Substitutions in a minibinder against a HicB-like antitoxin

The target is a HicB-like antitoxin of toxin-antitoxin system domain-containing protein from Synergistes jonesii, and the sequence used may be a single domain of it.

Target sequence: MNKKDMYAFPAVLTIDHEDNDAVLVSFPDLDNCFADGNDFADALEEAREALGNVLYWMEKDGQPIPEPSDIRTIEVHNDSIKTLVAVDMIEFRRAWDTRSVNRTVTLPAWLDEMAKKEQVNFSQALQQALKNKLGIDQSHTPQMV

Starting minibinder, 63 residues: SAYDFLALIDPDDLSDEEIRKVRRLIKIMLFQARNRGDEEAARFYEALLERWNEVVAEAEARQ

The predicted pose of the binder on its target:
């Protein structure tokens, strides 16, 4: 299935008066996509992040993304409102692809001793070395250790 | 359902804030079940919500 770059899905926002007017968010088309916030603005931002994350993983897993329902056909209860939540998947794919992950590495003892003595930033050094090895374009010259 | 694991969460492992977040999630699951007309799921989440209302009440009493 070809990827799309832009999505808009209807969301249902419900005010929880028993929890300090927290705003609970669900997506009728995506039963594993939900968010909450302390007010409407917070909840909408959390909803955008949740939607982007769910769509990103559906793309990675090869799961078909459903067609968004027509918001005009969605019925809501008292104290609920409906709105469209839009995401730019180009932004989300870029953000996810650049996030940091932890990785354990093993070094020869002499190299570990030298790096500690020179107070080398291991994470930065590793990232530069990998970018150089892989031929990824960079704006900096790697620091020698 | 995909969220049956909510019945397995032990509130003793959670902070007070996490306890309230789990209850919010249960409410969201209940609203979704009702909106799609899934009465079996709705009854499941209603029962779970009753449990978690007590959990939240106990957490608030400890303040």
């Amino acid at each position: 299935m070809n990827k799309k770059d832009m999505y808009a899905f209807p969301a249902v926002l419900t005010i929880d008066h028993e929890d300090n007017d927290a705003v609970l968010v669900s997506f009728p088309d995506l039963d594993n996509c939900f968010a909450d916030g302390n007010d409407f603005a917070d909840a909408l931002e959390e909803a955008r992040e949740a939607l982007g994350n769910v769509l990103y993983w559906m793309e990675k897993d090869g799961q078909p993304i459903p067609e968004p329902s027509d918001i005009r056909t969605i019925e809501v209860h008292n104290d609920s409102i409906k709105t469209l939540v839009a995401v730019d998947m180009i932004e989300f794919r870029r953000a996810w692809d650049t996030r940091s992950v932890n990785r354990t590495v093993t070094l020869p003892a002499w190299l570990d001793e030298m790096a500690k003595k020179e107070q080398v930033n291991f994470s930065q050094a590793l990232q530069q070395a990998l970018k150089n090895k892989l031929g990824i374009d960079q704006s900096h010259t790697p620091q020698m250790v | 359902s995909a969220y049956d694991f909510l019945a397995l969460i032990d509130p003793d492992d959670l902070s007070d804030e996490e306890i309230r977040k789990v209850r919010r999630l249960i409410k969201i699951m209940l609203f979704q079940a009702r909106n799609r007309g899934d009465e079996e799921a709705a009854r499941f989440y209603e029962a779970l919500l009753e449990r978690w209302n007590e959990v939240v009440a106990e957490a608030e009493a400890r303040q």

The site is a set of target strands carrying T14, L24, S26 and F34, along with nearby loops and the acidic side chains of D16, E18, D19, D31 and D36. The binder meets it mainly through helix 2. All structures and binding outcomes here are predictions, with no affinity measurements behind them. Each variant is made from and compared with the best design so far, called the template, which at first is the starting sequence.

Variant 1 combines K21L and N35K in helix 2. K21 forms a salt bridge with target D36, while N35 only grazes target H77. Computed binding goes down sharply. The variant cannot be placed reliably on the target, so its contacts are unknown. Leucine cannot keep the salt bridge, which may contribute, but the lysine could also be responsible.

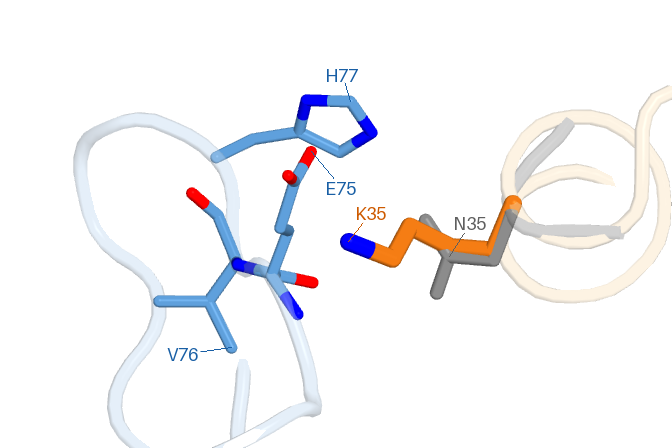
N35K near target E75, V76 and H77, overlaid on the earlier pose, with the old side chain gray, the new one orange and target residues blue. Each close-up shows one of several predicted models, with close polar atoms joined by dashes; the text goes by what most predictions agree on, which may be fewer bonds.

Variant 2 carries R23E and I28Q. R23 lies at the fringe of target E18 and D19, and I28 packs against target L24 and F34. The pair underperforms in silico and yields no trustworthy pose. Plausibly, glutamine is too polar for that hydrophobic surface and glutamate is unwelcome beside two acids.

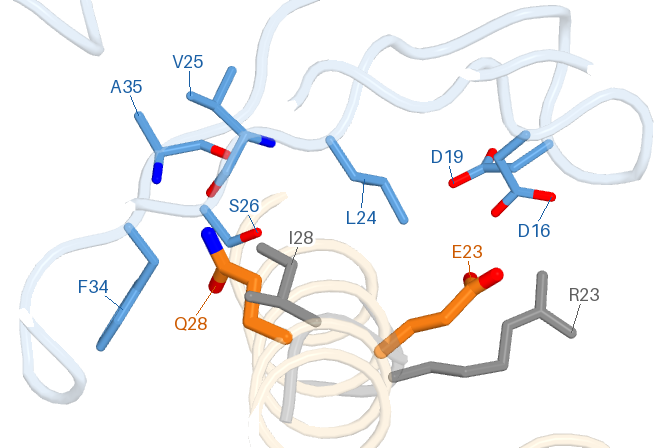
I28Q and R23E overlaid on the earlier pose, with target D19, L24 and F34.

In variant 3 the substitutions are R24V and F31T. R24 pairs with target D19 and D36 and leans on target L24, while F31 rests on target T14. The predicted effect is negative, with the binder's position left uncertain. Valine has neither the charge nor the reach of arginine, and threonine offers little nonpolar surface, so either could explain the loss.

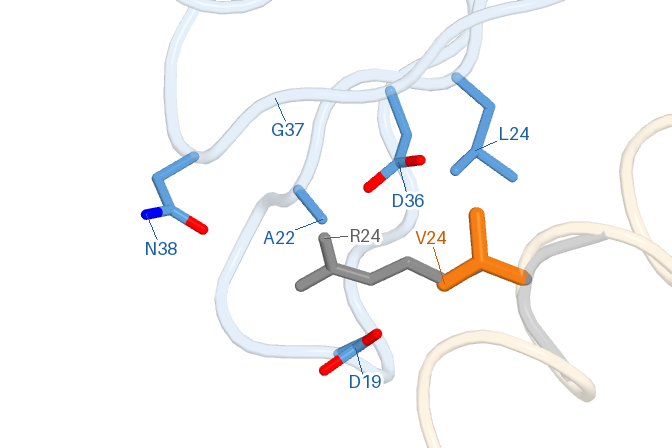
R24V overlaid on the earlier pose, with target D19, L24 and D36.

Variant 4 introduces K27E and I28E. K27 makes a salt bridge with target D16 and lies along target L24, which I28 shares along with target F34. The modelled interaction gets weaker, and no dependable pose emerges. One new carboxylate probably faces an acid, while the other would be costly to bury against hydrophobic residues.

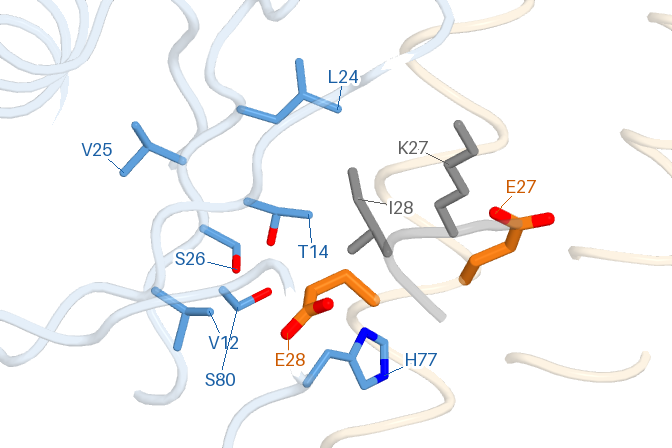
I28E and K27E, with target T14, L24 and S26.

Variant 5 makes K21M, R23Q and K27G. The two lysines pair with target D36 and D16 respectively, and R23 sits just within reach of target E18 and D19. This set is predicted to be very harmful, and the docking is again unresolved. Three positive charges disappear opposite an acidic surface, and glycine may also loosen the helix.

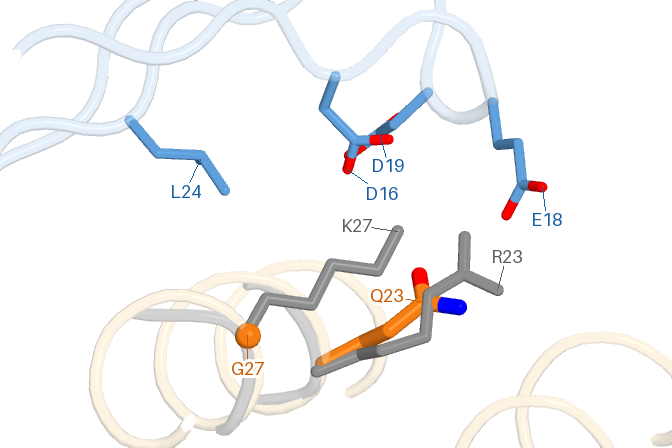
K27G and R23Q overlaid on the earlier pose, with target D16, E18 and D19.

Variant 6 has L25F and F31I, at residues that contact target F34 and T14 respectively. It outperforms the starting design in silico and becomes the template. F25 stays on target F34, and I31 touches target L24 as well as T14. Binder R24 gains a hydrogen bond to target N38 and binder Q32 one to the target D31 backbone, though binder Y3 loses its packing. Ring-to-ring contact at position 25 and a more compact side chain at 31 may both help, but their shares cannot be separated.

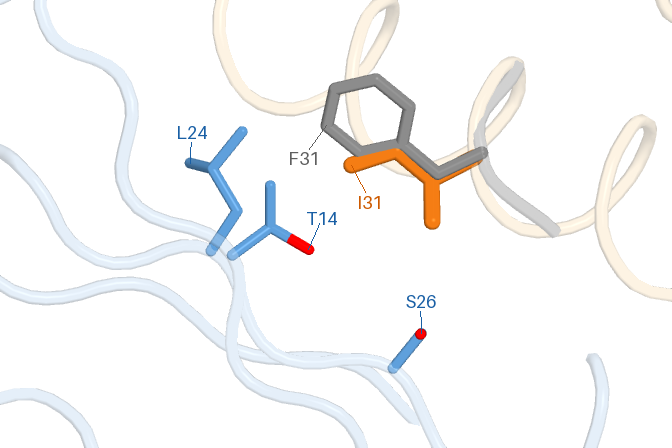
F31I, with target T14, L24 and S26.

Variant 7 brings F25Y and Q32M. F25 sits on target F34, while Q32 touches target S26 and hydrogen-bonds to the target D31 backbone. The pair is predicted to be harmless, with no clear gain, and the template stays. Y25 keeps the aromatic contact, and M32 lies against target S26, D31 and F34. The added packing may offset the lost hydrogen bond.

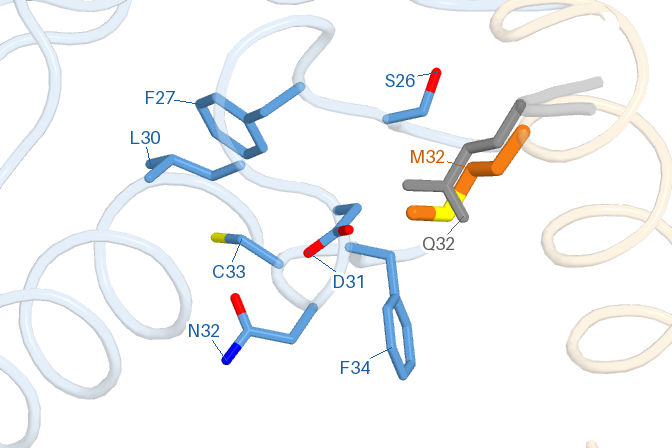
Q32M, with target S26, D31 and F34.

Variant 8 joins I28M, M29V and Q32H. I28 and M29 both contact target F34, I28 also meets target L24, and Q32 has its contacts with target S26 and D31. Computed binding goes up, and all three are carried forward. M28 extends its reach to target A35 and D36, V29 stays on target F34, and H32 fits among target P28, D31 and F34 while hydrogen-bonding to D31. Binder R36 now forms a salt bridge with target D31, and binder Y3 engages that residue's backbone and target F34. The richer network around target D31 is a likely reason, apparently outweighing losses that include binder K21's salt bridge.

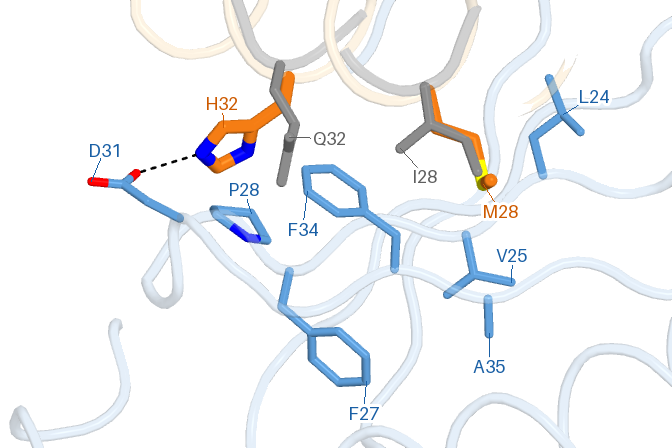
I28M and Q32H, with target L24, P28, D31 and F34.

Variant 9 consists of F25M, M28R and R36D. F25 and M28 cover target F34, with M28 also on target L24, and R36 pairs with target D31. The modelled interaction gets much weaker, and the binder shifts. M25 has no steady contact, R28 leaves target L24 to pair with target D36, and binder D36 sits close to the like-charged target D31. Binder Y3 also disengages. New salt bridges form, but seem unable to repay the lost packing and added repulsion.

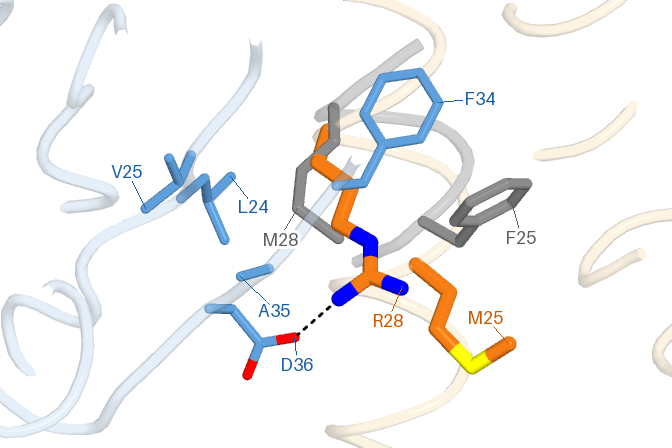
M28R and F25M, with target L24, F34 and D36.

Variant 10 makes R23K, H32W and R36K. R23 is marginal to the interface, H32 hydrogen-bonds to target D31, and R36 forms a salt bridge with it. The predicted effect is negative. K23 has no steady partner, W32 packs broadly and bonds to the backbone of target F27 and P28, and K36 turns to target P28. Binder Y3 loses its contacts too, so all three polar links to target D31 are gone, which may matter more than the larger ring's packing.

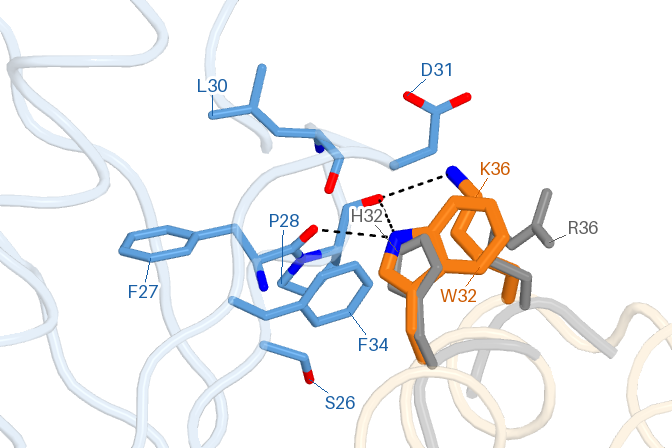
H32W and R36K, with target F27, P28, D31 and F34.

Variant 11 pairs D4E in helix 1 with N35T in helix 2. D4 has no steady target contact, and N35 only brushes target V12 and S26. The combination is predicted to be helpful and becomes the new template. T35 packs against target P28, while E4 remains out of contact. Threonine's methyl group suits a proline ring, making it the more visible explanation, although an indirect effect of E4 is possible.

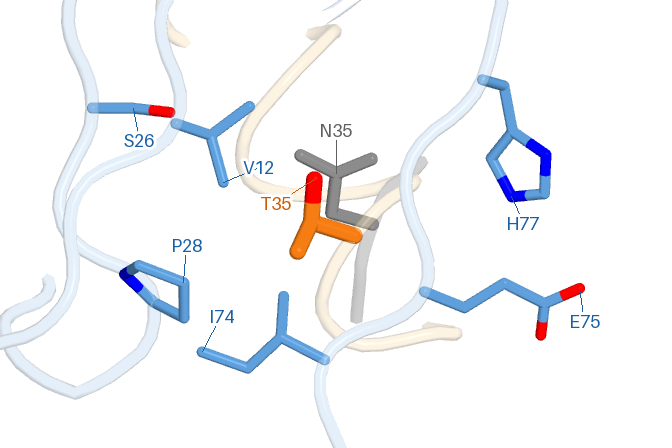
N35T, with target V12, S26 and P28.

Variant 12 has L8D in helix 1 and E46S in helix 3, where neither old residue holds a target contact. Computed binding is essentially unchanged, and the substitutions are not kept. The new residues also stay clear of the target, which probably explains the indifference.

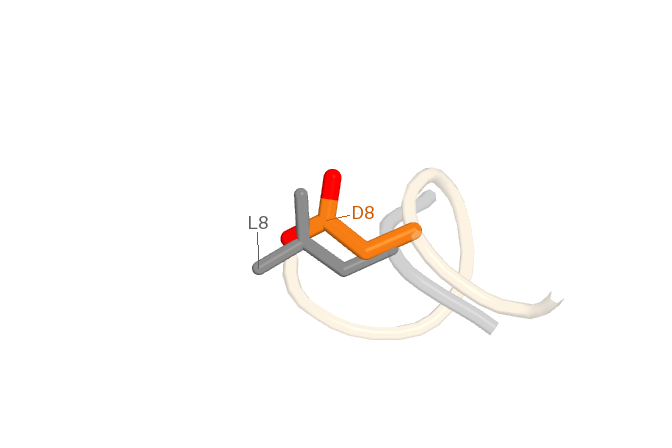
L8D, with no target residue near enough to draw.

In variant 13, R24W comes with R36K. R24 bridges target D19 and D36, while R36 pairs with target D31 and bonds to the target P28 backbone. The variant underperforms badly in silico. W24 still packs against target L24 and hydrogen-bonds to target D36, but both salt bridges vanish. K36 keeps its salt bridge without the backbone bond, and binder K27 and V29 lose some packing. Bulk appears to be a poor replacement for charge at position 24.

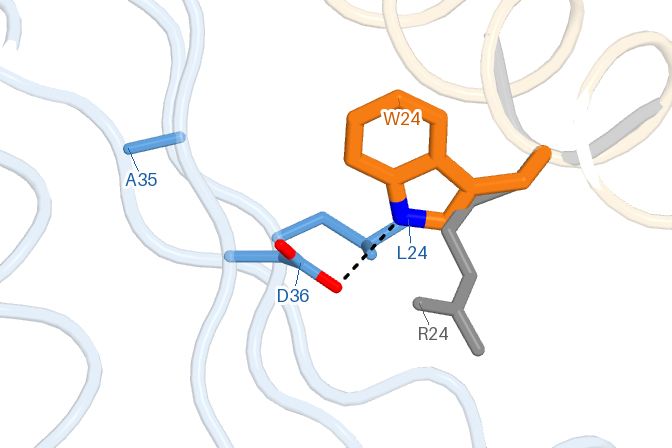
R24W with target L24, A35 and D36, the old binder overlaid on the new pose.

Variant 14 combines R24E, K27A and T35I. R24 pairs with target D19 and D36, K27 now pairs with both target D16 and E18, and T35 rests on target P28. Computed binding drops steeply. E24 puts a negative charge beside its former partners, and A27 scarcely reaches the target. I35 adds packing on target V12 and binder R23 picks up target D16, but the damage to charge pairing probably dominates.

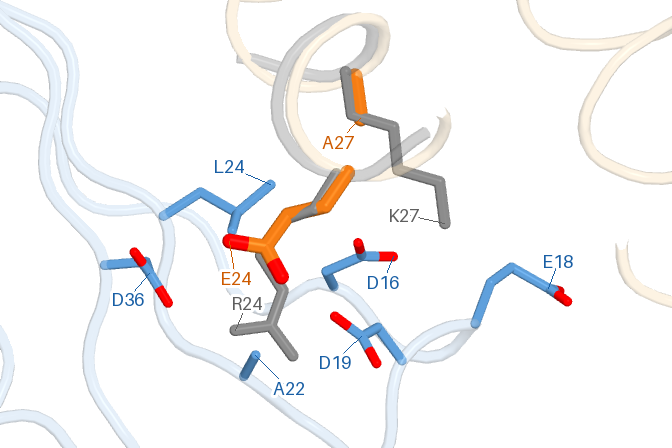
R24E and K27A, with target D16, E18, D19 and D36.

Variant 15 carries I31L and H32K. I31 contacts target T14, while H32 packs against target P28, D31 and F34 and hydrogen-bonds to D31 and the target F27 backbone. The predicted effect is strongly negative. L31 spreads over target V12, T14 and S26. K32 keeps target F34 and bonds to the target D31 backbone, but leaves P28 and F27 and forms no salt bridge. A flexible lysine may fill this spot less well than a ring, though the contacts do not fully explain so large a drop.

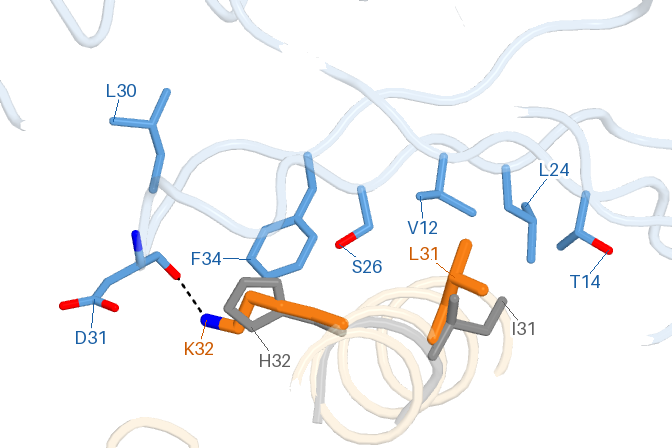
H32K and I31L, with target T14, S26, D31 and F34.

Variant 16 makes Y3V, R24N and R36E. Y3, in a binder loop, touches target F34 and bonds to the target D31 backbone, R24 pairs with target D19 and D36, and R36 pairs with target D31. The modelled interaction becomes far weaker, and the pose moves. V3 loses contact, N24 keeps only a hydrogen bond to target D36, and E36 just skims target P28. Binder H32 also loses its bond to target D31. Removing charge pairs at both ends of the site is a likely cause.

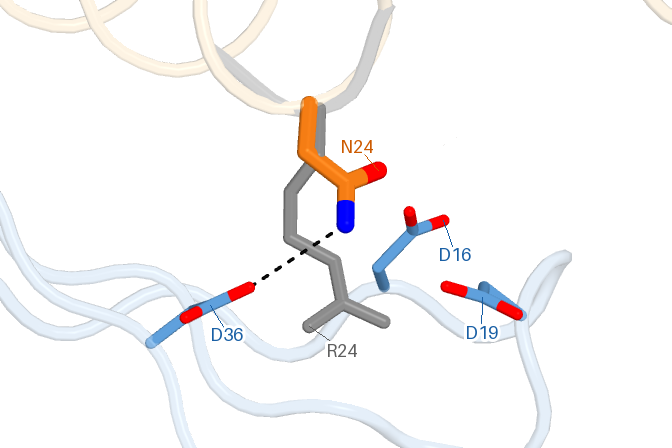
R24N with target D16, D19 and D36, the old binder overlaid on the new pose.

Variant 17 contains R23Q, M28L and R36K. R23 grazes target E18, M28 lies on target L24 and F34, and R36 holds target D31 and the target P28 backbone. Together they are predicted to be harmful. Q23 makes no steady contact, and L28 keeps the packing and adds target V25. K36 again retains only the salt bridge, while binder K27 loses target E18 and binder V29 loses target F34. Several small losses may add up, so leucine cannot be singled out.

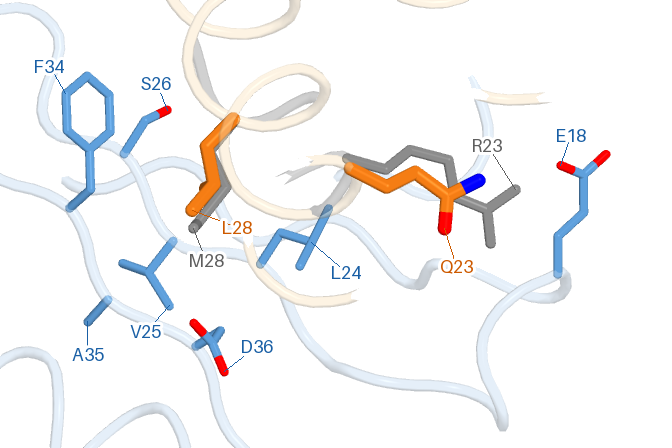
M28L and R23Q, with target E18, L24, V25 and F34.

Variant 18 introduces F25W and H32Y. F25 packs against target F34, and H32 combines packing with hydrogen bonds to target F27 and D31. Computed binding goes down. W25 hardly meets target F34, and Y32 packs without either hydrogen bond. Binder Y3 and R36 also lose their polar links to target D31. The larger rings seem to fit less well and to disturb their neighbours.

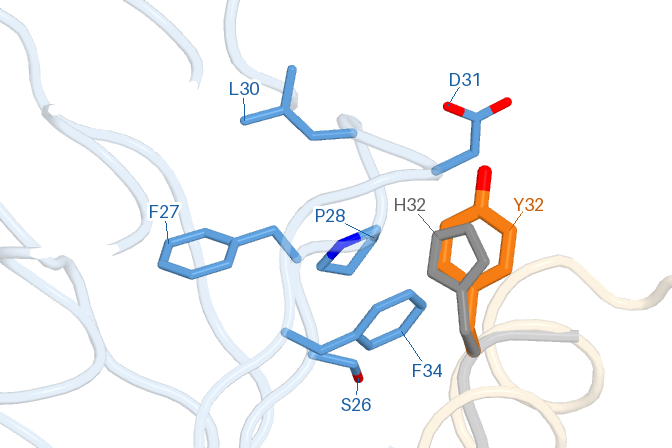
H32Y, with target F27, P28, D31 and F34.

Variant 19 has F25V and I31D, replacing the residues on target F34 and T14. It underperforms the template by a wide margin in silico. V25 has no steady contact, and binder D31 only brushes target V12 and S26. Binder Y3's backbone bond and binder K27's packing on target L24 are lost as well. Valine is probably too short, and aspartate a poor match for a spot that accepts nonpolar packing.

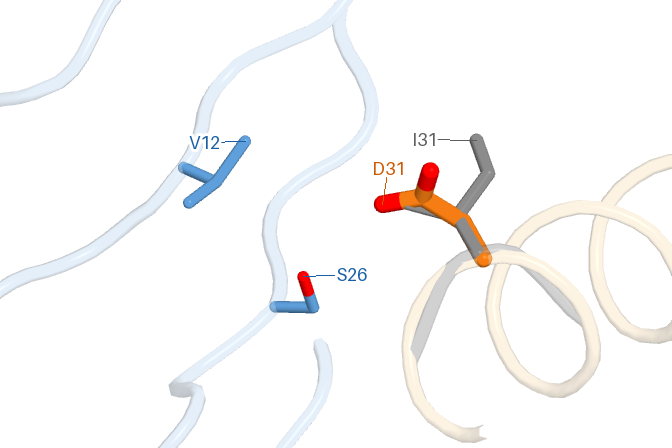
I31D with target V12 and S26, the old binder overlaid on the new pose.

The best design overall is variant 11, which carries D4E, L25F, I28M, M29V, F31I, Q32H and N35T. Its predicted binding is far better than that of the start, and its interface is modelled with confidence.

Final sequence: SAYEFLALIDPDDLSDEEIRKVRRFIKMVLIHARTRGDEEAARFYEALLERWNEVVAEAEARQ

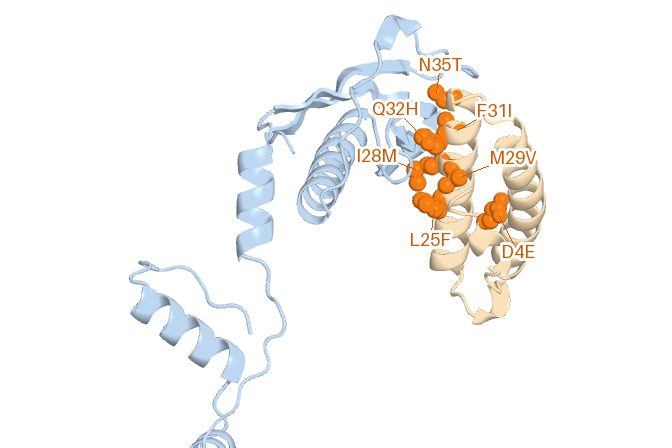
The final complex, with the target pale blue, the binder pale orange and side chains that differ from the start as orange spheres.

The predictions favor a binder helix with a nonpolar middle and positive charges on either side. In the middle, binder F25, M28 and V29 cover target F34, with M28 also on target L24, while binder I31 meets target T14 and binder T35 meets target P28. Phenylalanine, or possibly tyrosine, suits position 25, and positions 28 and 31 appear to need medium-sized hydrophobic side chains. On one side, binder R24 and K27 supply long, positive side chains for target D19 and D36, and D16 and E18, respectively. On the other, binder H32, R36 and Y3 surround target D31, with histidine providing both a compact ring and hydrogen bonds.

The predictions argue against acids at binder positions 24, 27, 31 and 36, polar or charged residues at 28, valine or tryptophan at 25, and lysine or larger rings at 32. Every variant that replaces R24 or R36 fares worse, even with lysine at 36. Because all substitutions are made in groups, these preferences are inferences from recurring patterns.